The target is a carrier domain-containing protein from a Pseudomonadota bacterium.

Target sequence: MLSALTLDPDIRGVSLNPTDVVQNIIRILRTEFPVLLDIDLQPTTTLLSSGLLDSFAMVTLLASLEQGYAINVDADTLDVMLFETPESIASIVLDAKYHSKG

Starting antibody Fv, numbered sequentially along each chain: VH: DVQLQESGPSLVKPSQTLSLTCSVTGDSVTMKYWSWIRKFPGNRLEYMGFVKDPGKIDYNPSLKSRISITRDTSKNQYYLDLNSVTTEDTATYYCANGYFRYWGQGTLVTVSA VL: DIVLTQSPATLSVTPGNSVSLSCRASQSIEQDLHWYQQKSHESPRLLIKYARLHSSGIPSRFSGSGSGTDFTLSINSVETEDFGMYFCQQVGDDPETFGGGTKLEIK

Predicted structure:
């Protein structure tokens, strides 16, 4: 099981496996939000519409992703619906990596 | 909801400049990745370029000498100028935002004498 | 430029059956491939990002797979609203390019 905290800041521009990113996000969700430990989190589990995440959780999660993946996400342009599932959260990370190549 | 709408002329003569406007409305109007894509007759899609906050522009090299993408954040609009058009520039033009998550409805531009 | 070759050009299917659409890249793009649906008189709709990640609100009957040069979009139990054009797009190398499309039509 890969941890986001094991990622080296120097891997910017290296292709990330989308499946690994999703699994790492699920691990972060369980680690950061203990109420989710009893939830069977799947890549497509709804988080916002189900009420499992709130605005504090989204901010905390974004900060963890920025630190763990060494990325900078422009919160002013972020579509909050991207926090709906572990898959859509993973696209935030991959989009940030894609943009940093430029 | 983010909504995008293209506007501009539907007919342009060869050698002229094609100028289009994309107007953006909705809850997330501050998105920074403003793109143009076109679809030729025969269903071929071509990425034209984008503009991001000041100083970041990326144009398809095939258009680089003829294209300009600009924006006016006070109006929530961004613009496409394509110089020296030919009949080969006849296409449906789309604006897109949010890393291609939001698309306008498209506007057909015909280049004809 | 990276060429994306989509096949078949047209795919006829009876609603309820499952289909797979192919996109092949002229060189490795790792997993940097997106899929779009475009119905008649509509704008493109982003379905799948990075080969396999669902865009928000996309039904689970759509799934993506593949890496490197060979990619597949699968539609499990096709519904009547699924008919239309499907395009792949690579974002791994500049300039970004699109495939030629697959038309999904009712049999």
């Amino acid at each position: 099981m890969l941890s986001a905290l094991t990622l080296d800041p120097d891997i910017r521009g290296v292709s990330l496996n989308p499946t690994d990113v999703v699994q790492n996000i699920i691990r972060i969700l369980r680690t950061e939000f203990p109420v989710l430990l009893d939830i069977d989190l799947q890549p497509t589990t709804t988080l916002l519409s189900s009420g499992l995440l709130d605005s504090f959780a989204m901010v905390t999660l974004l900060a963890s992703l920025e630190q763990g993946y060494a990325i900078n996400v422009d919160a002013d342009t972020l579509d909050v619906m991207l926090f709906e599932t572990p898959e859509s959260i993973a696209s935030i990370v991959l989009d940030a990596k894609y943009h940093s190549k430029g | 909801d983010v909504q995008l709408q293209e506007s501009g002329p539907s007919l342009v003569k060869p050698s002229q400049t094609l100028s289009l406007t994309c107007s953006v409305t909705g809850d997330s109007v501050t998105m920074k990745y403003w793109s143009w894509i076109r679809k030729f007759p025969g269903n071929r899609l071509e990425y034209m370029g984008f503009v991001k906050d000041p100083g970041k522009i990326d144009y398809n090299p095939s258009l680089k000498s003829r294209i300009s993408i600009t924006r006016d954040t006070s109006k929530n609009q961004y613009y496409l100028d394509l110089n020296s058009v030919t009949t080969e520039d006849t296409a449906t033009y789309y604006c897109a935002n949010g890393y291609f998550r939001y698309w306008g409805q498209g506007t057909l531009v015909t280049v004809s004498a | 430029d990276i060429v994306l070759t989509q096949s078949p050009a047209t795919l006829s299917v009876t609603p309820g059956n499952s289909v797979s659409l192919s996109c092949r890249a002229s060189q490795s793009i790792e997993q940097d491939l997106h899929w779009y649906q475009q119905k008649s008189h509509e704008s493109p709709r982003l379905l799948i990002k990075y080969a396999r990640l669902h865009s928000s609100g996309i039904p689970s009957r759509f799934s993506g797979s593949g890496s490197g040069t060979d990619f597949t979009l699968s539609i499990n139990s096709v519904e009547t609203e699924d008919f239309g054009m499907y395009f792949c797009q690579q974002v791994g190398d500049d300039p970004e390019t699109f495939g030629g499309g697959t038309k999904l039509e009712i049999k």

All structures here are predicted, and the binding outcomes are computed from them rather than measured.

## Variant 1

What do heavy Y33R, heavy Y99Q and light Y50F do to the starting design, the first baseline?

Result: The variant is predicted to bind worse and is dropped. Light Y50 hydrogen-bonds to target D95 and the backbone of L94 and D95. Phenylalanine, lacking the hydroxyl, loses these bonds and the contact with target P18. That loss may outweigh the new hydrogen bonds from heavy R33 to target Y98 and H99. Heavy Q99 keeps the old packing partners.

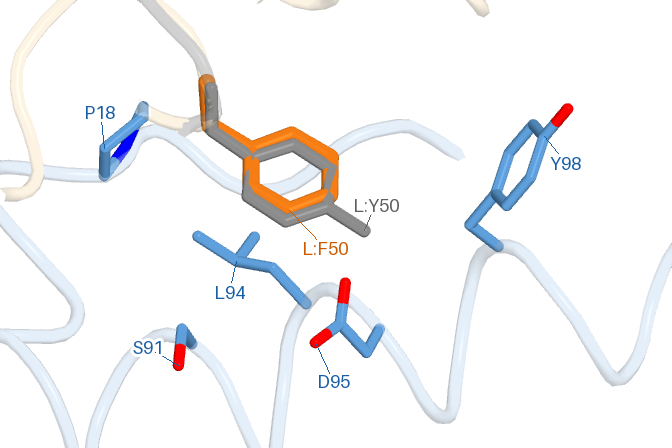
Light Y50F beside target P18, L94 and D95, with the old side chain gray, the new one orange and target residues blue. In every panel, a dashed line is a polar contact in that particular model; a bond that most other predictions lack is treated as absent in the text.

## Variant 2

How does the baseline respond to heavy K52L, light L53F and light E96S?

Result: The modelled interface deteriorates sharply, and no reliable pose emerges. In the baseline, light L53 rests against target P18, E87 and A90, light E96 hydrogen-bonds to target Y98, and heavy K52 only grazes target H99. Phenylalanine may be too bulky for the leucine's site, but there are no new contacts to confirm this.

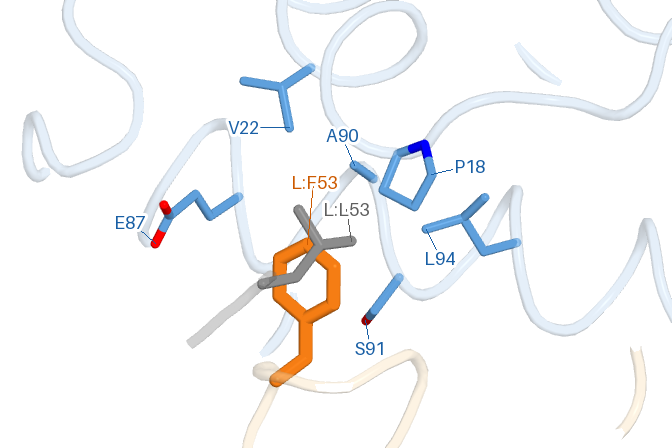
Light L53F with target P18, E87 and A90.

## Variant 3

What follows from heavy Y33D, light L53A and light S56A?

Result: The predicted effect is strongly negative, again without a dependable pose. Alanine probably cannot fill the space light L53 occupies by target P18 and A90. The ring of heavy Y33, which lies against target H99, is also removed, while light S56 has little contact to lose.

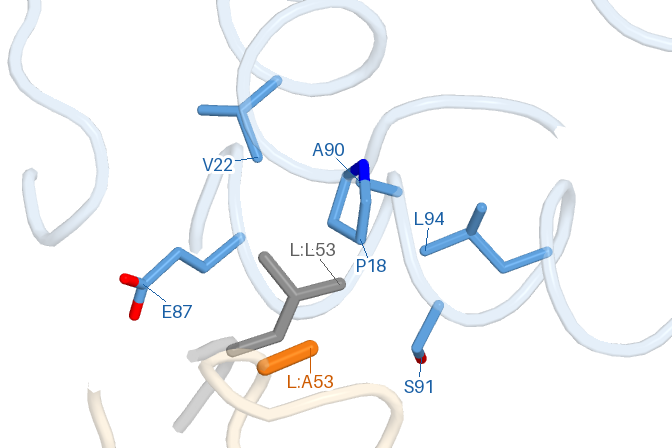
Light L53A with target P18, E87 and A90.

## Variant 4

Do heavy M31R and heavy R101E help or hinder?

Result: The pair is computed to be favorable and becomes the baseline. Where heavy M31 only brushes target T77, arginine forms salt bridges with target D74 and D76. Matching this acidic loop plausibly offsets the loss of heavy R101's salt bridge to target D79, although neither change is tested alone. Heavy E101 makes no lasting contact.

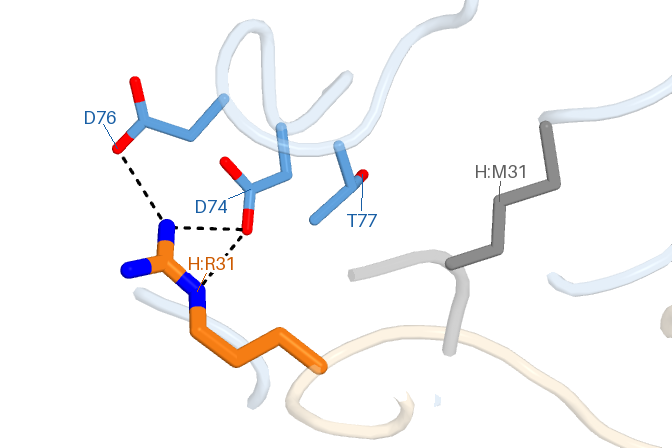
Heavy M31R near target D74, D76 and T77, with the old binder laid onto the new pose.

## Variant 5

What happens with heavy Y99H, light D32V and light R52V?

Result: The modelled interface improves, and all three changes are kept. Heavy H99 gains a hydrogen bond to target D95. Light V32 meets the ring of target Y98, a likely better fit for valine than for aspartate, and light V52 still touches target P18 while losing arginine's bond to T19. The pose also shifts, taking light V91 and E96 off target Y98, so the cause is hard to locate.

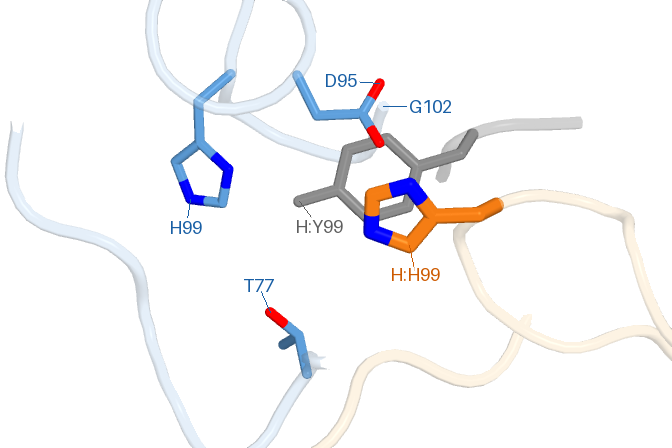
Heavy Y99H with target D95 and H99.

## Variant 6

How do light V52R and light H54N fare together?

Result: This variant is predicted to bind far worse. Light H54 lies against target T44 and E87 and hydrogen-bonds to E87 through both backbone and side chain, whereas asparagine hardly reaches E87. The restored light R52 only skims target P18. Since earlier baselines accommodate that arginine, losing the histidine is the likelier cause.

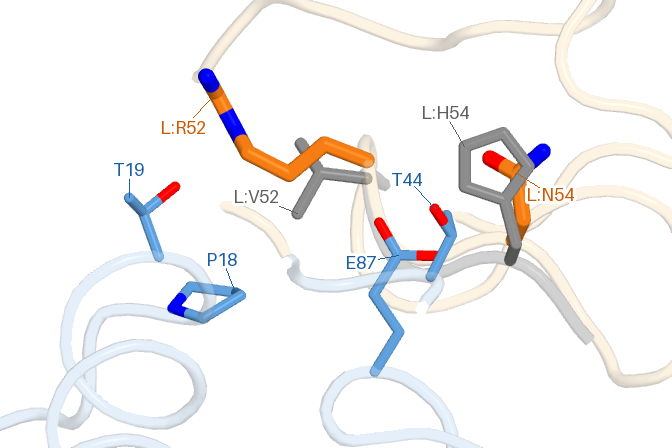
Light V52R and H54N with target P18, T19, T44 and E87.

## Variant 7

What is the effect of heavy F50Y, light Y50D and light V52A?

Result: The set is computed to be highly unfavorable. Light D50 hydrogen-bonds to target H99 but puts a negative charge beside target D95, probably turning the tyrosine's bonding partner into a source of repulsion. Light A52 nearly loses target P18, while heavy Y50 touches target K101 as phenylalanine does.

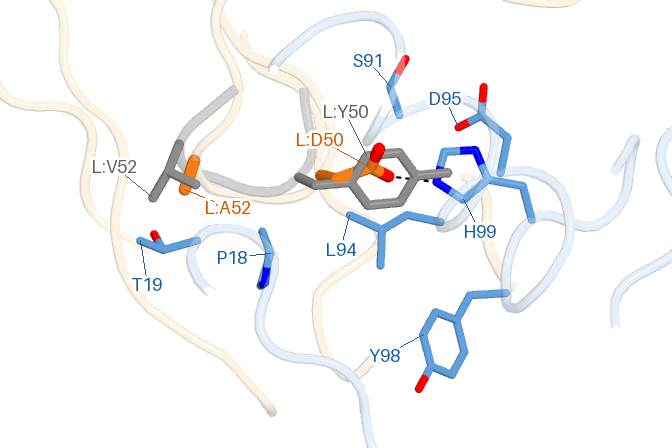
Light Y50D and V52A with target P18, L94, D95 and H99.

## Variant 8

Where do heavy D53K, heavy G98Y and light V91D lead?

Result: The variant is predicted to bind better and becomes the baseline. Heavy Y98 packs against and hydrogen-bonds to target K101, which glycine scarcely reaches. Light D91 does the same with target H99, where valine has no stable contact. Engaging this end of the target may explain the gain, despite a lost bond from heavy H99 to target D95. Heavy position 53 stays unengaged.

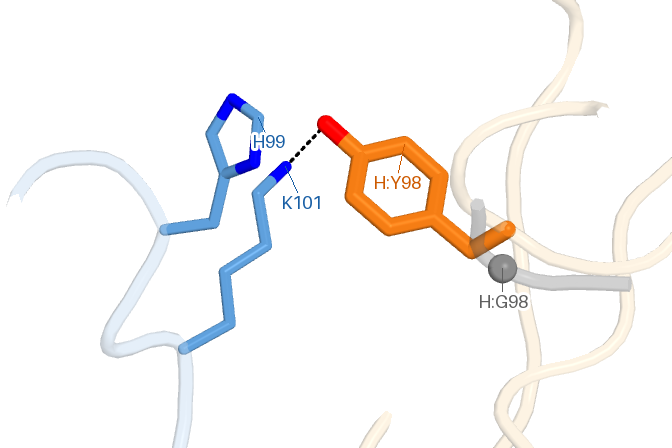
Heavy G98Y with target H99 and K101.

## Variant 9

What comes of heavy F50E and light S56T?

Result: Predicted binding is about the same, so the baseline stands. Light T56 touches target E84 as serine does. Heavy E50 gives up the ring's packing against target K101, and heavy D58 loses its salt bridge there, but a new bridge from heavy K53 to target D74 may compensate.

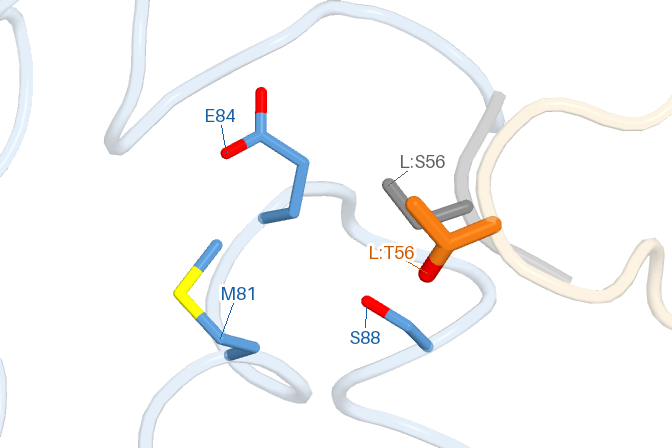
Light S56T with target M81, E84 and S88.

## Variant 10

How do heavy K56I and light Q31Y affect the design?

Result: The predicted effect is neutral, and neither change is kept. Light Y31 extends glutamine's contact with target P18 to L16 and N17, hydrogen-bonding to the latter. Heavy I56, however, loses lysine's bond to the backbone of target K101. The gains and losses appear to cancel.

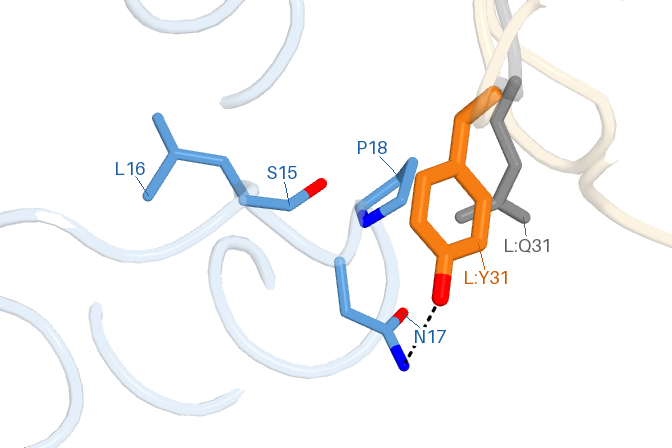
Light Q31Y with target L16, N17 and P18.

## Variant 11

What do heavy Y98H, light V32L and light Y50W bring?

Result: The modelled interface deteriorates greatly. Light W50 packs broadly and still bonds to target D95, but lacks tyrosine's hydrogen bonds to target H99 and the backbone of L94 and D95. A larger ring seems a poor substitute for a well-placed hydroxyl. Heavy H98 also loses the bond to target K101, while light L32 stays against target Y98.

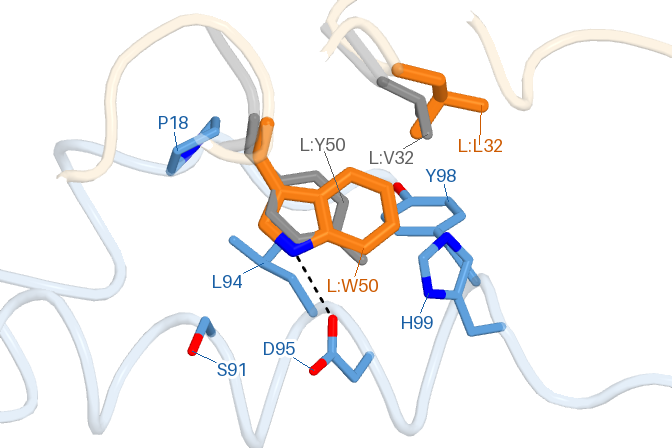
Light Y50W and V32L with target L94, D95, Y98 and H99.

## Variant 12

How does a variant with heavy R31K, Y33D and F100L compare?

Result: It is computed to be roughly equivalent, and the baseline stays. Heavy R31 by now bonds to target T77 backbone to backbone. That bond disappears, as does heavy Y33's packing on T77. Heavy K32 and K53 take up contact with target T77, and heavy K53 bridges to target D74, perhaps making up the difference. Heavy position 100 has no stable contact either way.

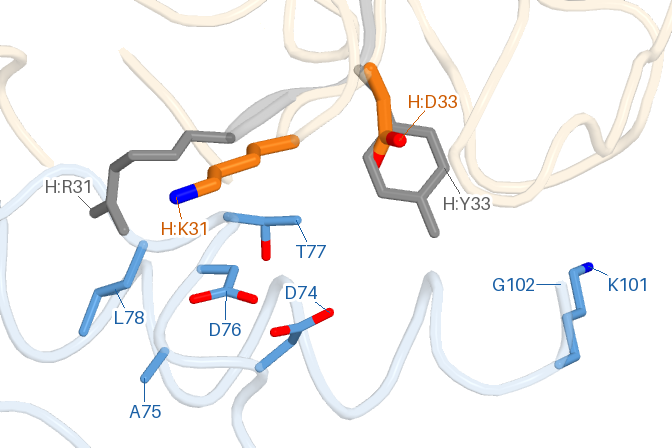
Heavy R31K and Y33D with target D74, D76 and T77.

## Variant 13

What happens when heavy Y102H joins light Y50I and light V52I?

Result: The predicted effect is severely negative, and the binder cannot be placed reliably. The changes remove light Y50's ring and hydroxyl from the site around target D95, and replace heavy Y102, which packs against and bonds to target D79. Either loss could matter, though earlier variants point toward light Y50.

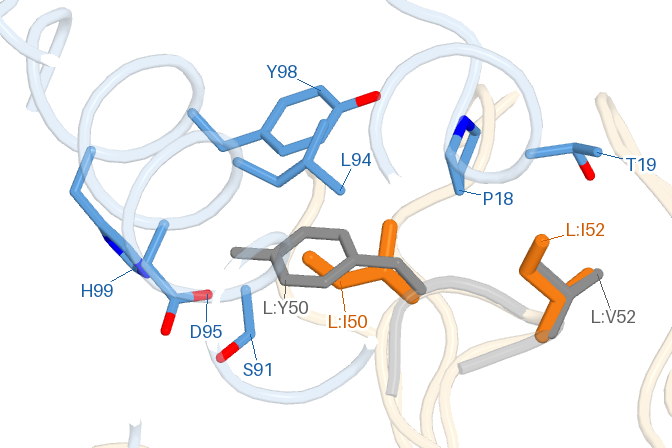
Light Y50I and V52I with target P18, L94, D95 and H99.

## Variant 14

Which way do heavy R31Y, heavy K32G and light Y50H move the prediction?

Result: The variant is predicted to bind worse. Light H50 still touches target L94 and bonds to D95, but loses the rest of tyrosine's network, probably because it is shorter. Heavy Y31 trades the backbone bond with target T77 for packing on D76, and heavy position 32 remains marginal.

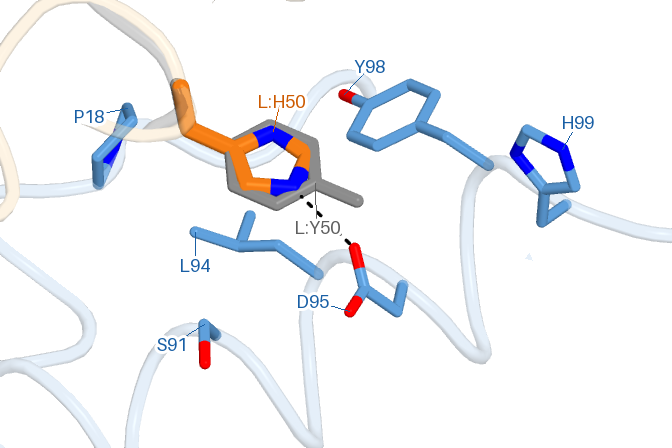
Light Y50H with target P18, L94, D95 and H99.

## Variant 15

What results from heavy D58Y, heavy H99T and light V32I?

Result: The modelled interface holds about level, and the baseline is retained. Heavy Y58 loses the salt bridge to target K101, heavy T99 largely withdraws from target D95 and H99, and light I32 stays on target Y98. The contacts do not explain why these losses cost so little.

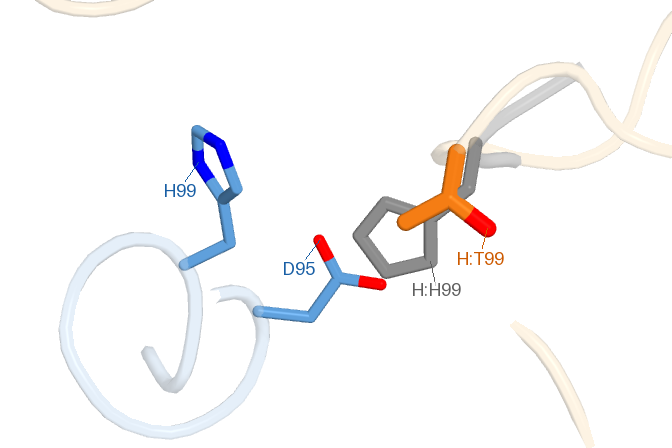
Heavy H99T with target D95 and H99.

## Variant 16

How does the design take heavy R31V and light D91L?

Result: The pair is computed to be neutral and is not carried forward. Heavy V31 swaps the backbone bond with target T77 for packing on D79, and light L91 touches target H99 without aspartate's hydrogen bond. A new salt bridge from heavy K32 to target D76 may help balance these losses.

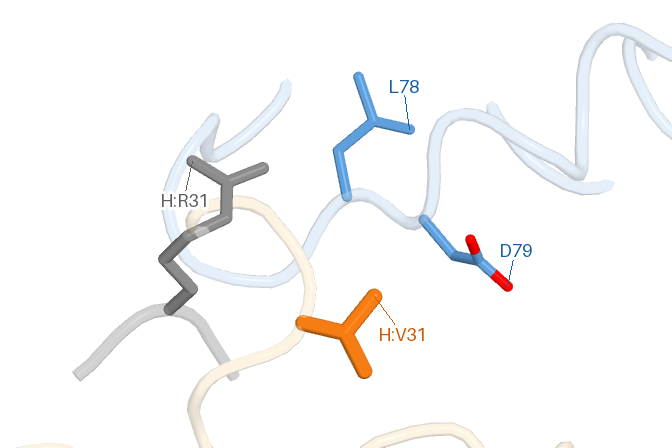
Heavy R31V near target L78 and D79, with the old binder laid onto the new pose.

## Variant 17

What do heavy D58Y, light Q31R and light G92L do together?

Result: The predicted effect is positive, and all three are kept. Light L92 adds a nonpolar side chain against target Y98, where glycine has no stable contact, and light R31 reaches target N17 as well as P18. Heavy Y58 again forfeits the bridge to target K101. The light changes therefore seem the likelier source of the gain, though neither is isolated.

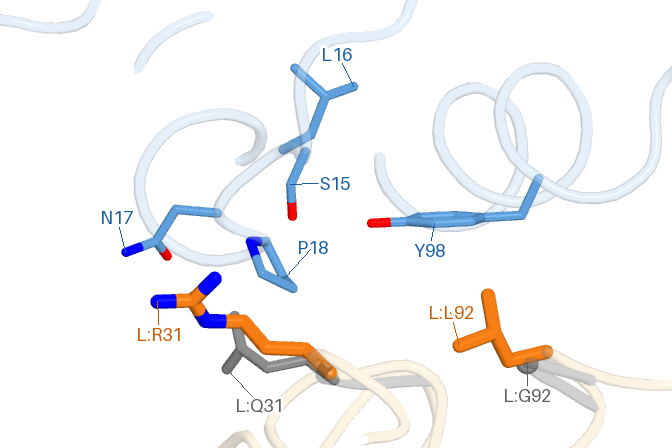
Light Q31R and G92L with target N17, P18 and Y98.

## What the predictions favor

Variant 17 is the best design overall and is predicted to bind far better than the start, with a confidently modelled interface. It combines the changes of variants 4, 5, 8 and 17.

Final sequence: VH: DVQLQESGPSLVKPSQTLSLTCSVTGDSVTRKYWSWIRKFPGNRLEYMGFVKKPGKIYYNPSLKSRISITRDTSKNQYYLDLNSVTTEDTATYYCANYHFEYWGQGTLVTVSA VL: DIVLTQSPATLSVTPGNSVSLSCRASQSIERVLHWYQQKSHESPRLLIKYAVLHSSGIPSRFSGSGSGTDFTLSINSVETEDFGMYFCQQDLDDPETFGGGTKLEIK

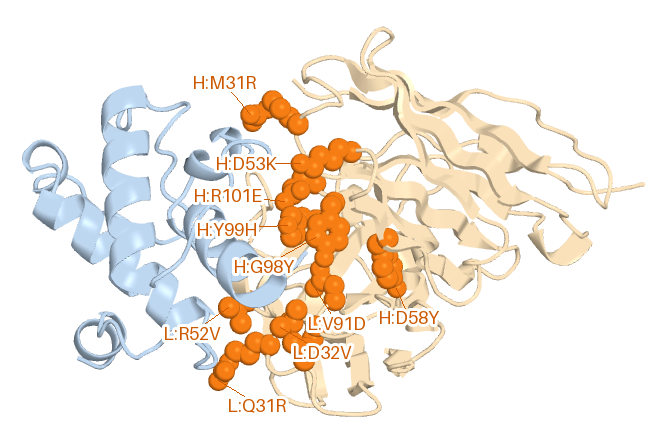
The whole final complex, with the target pale blue, the binder pale orange and side chains that differ from the start as orange spheres.

The predictions favor keeping the core of light CDR-L2. Light Y50 supplies a ring for target P18, L94 and Y98 and a hydroxyl for target D95 and H99, while neighboring light K49 forms a salt bridge with target D95. Light L53 offers a medium-sized aliphatic side chain to target P18 and A90, and light H54 hydrogen-bonds to target E87.

Around this core, the favored designs place aliphatic residues at light 32 and 92 against target Y98, with heavy Y98 and light D91 against target H99. Basic residues at heavy 31, 32 and 52 face the target's acidic loop from D74 to D79, where heavy Y102 also bonds. These outer contacts look more adaptable: variants with lysine or valine at heavy 31, threonine at heavy 99 or leucine at light 91 leave predicted binding about level.

The predictions argue against replacing light Y50, even with another aromatic residue, and against putting an acid there beside target D95. They also disfavor enlarging or shrinking light L53 and exchanging light H54 for asparagine. Because every variant combines changes, these preferences are inferences rather than isolated effects.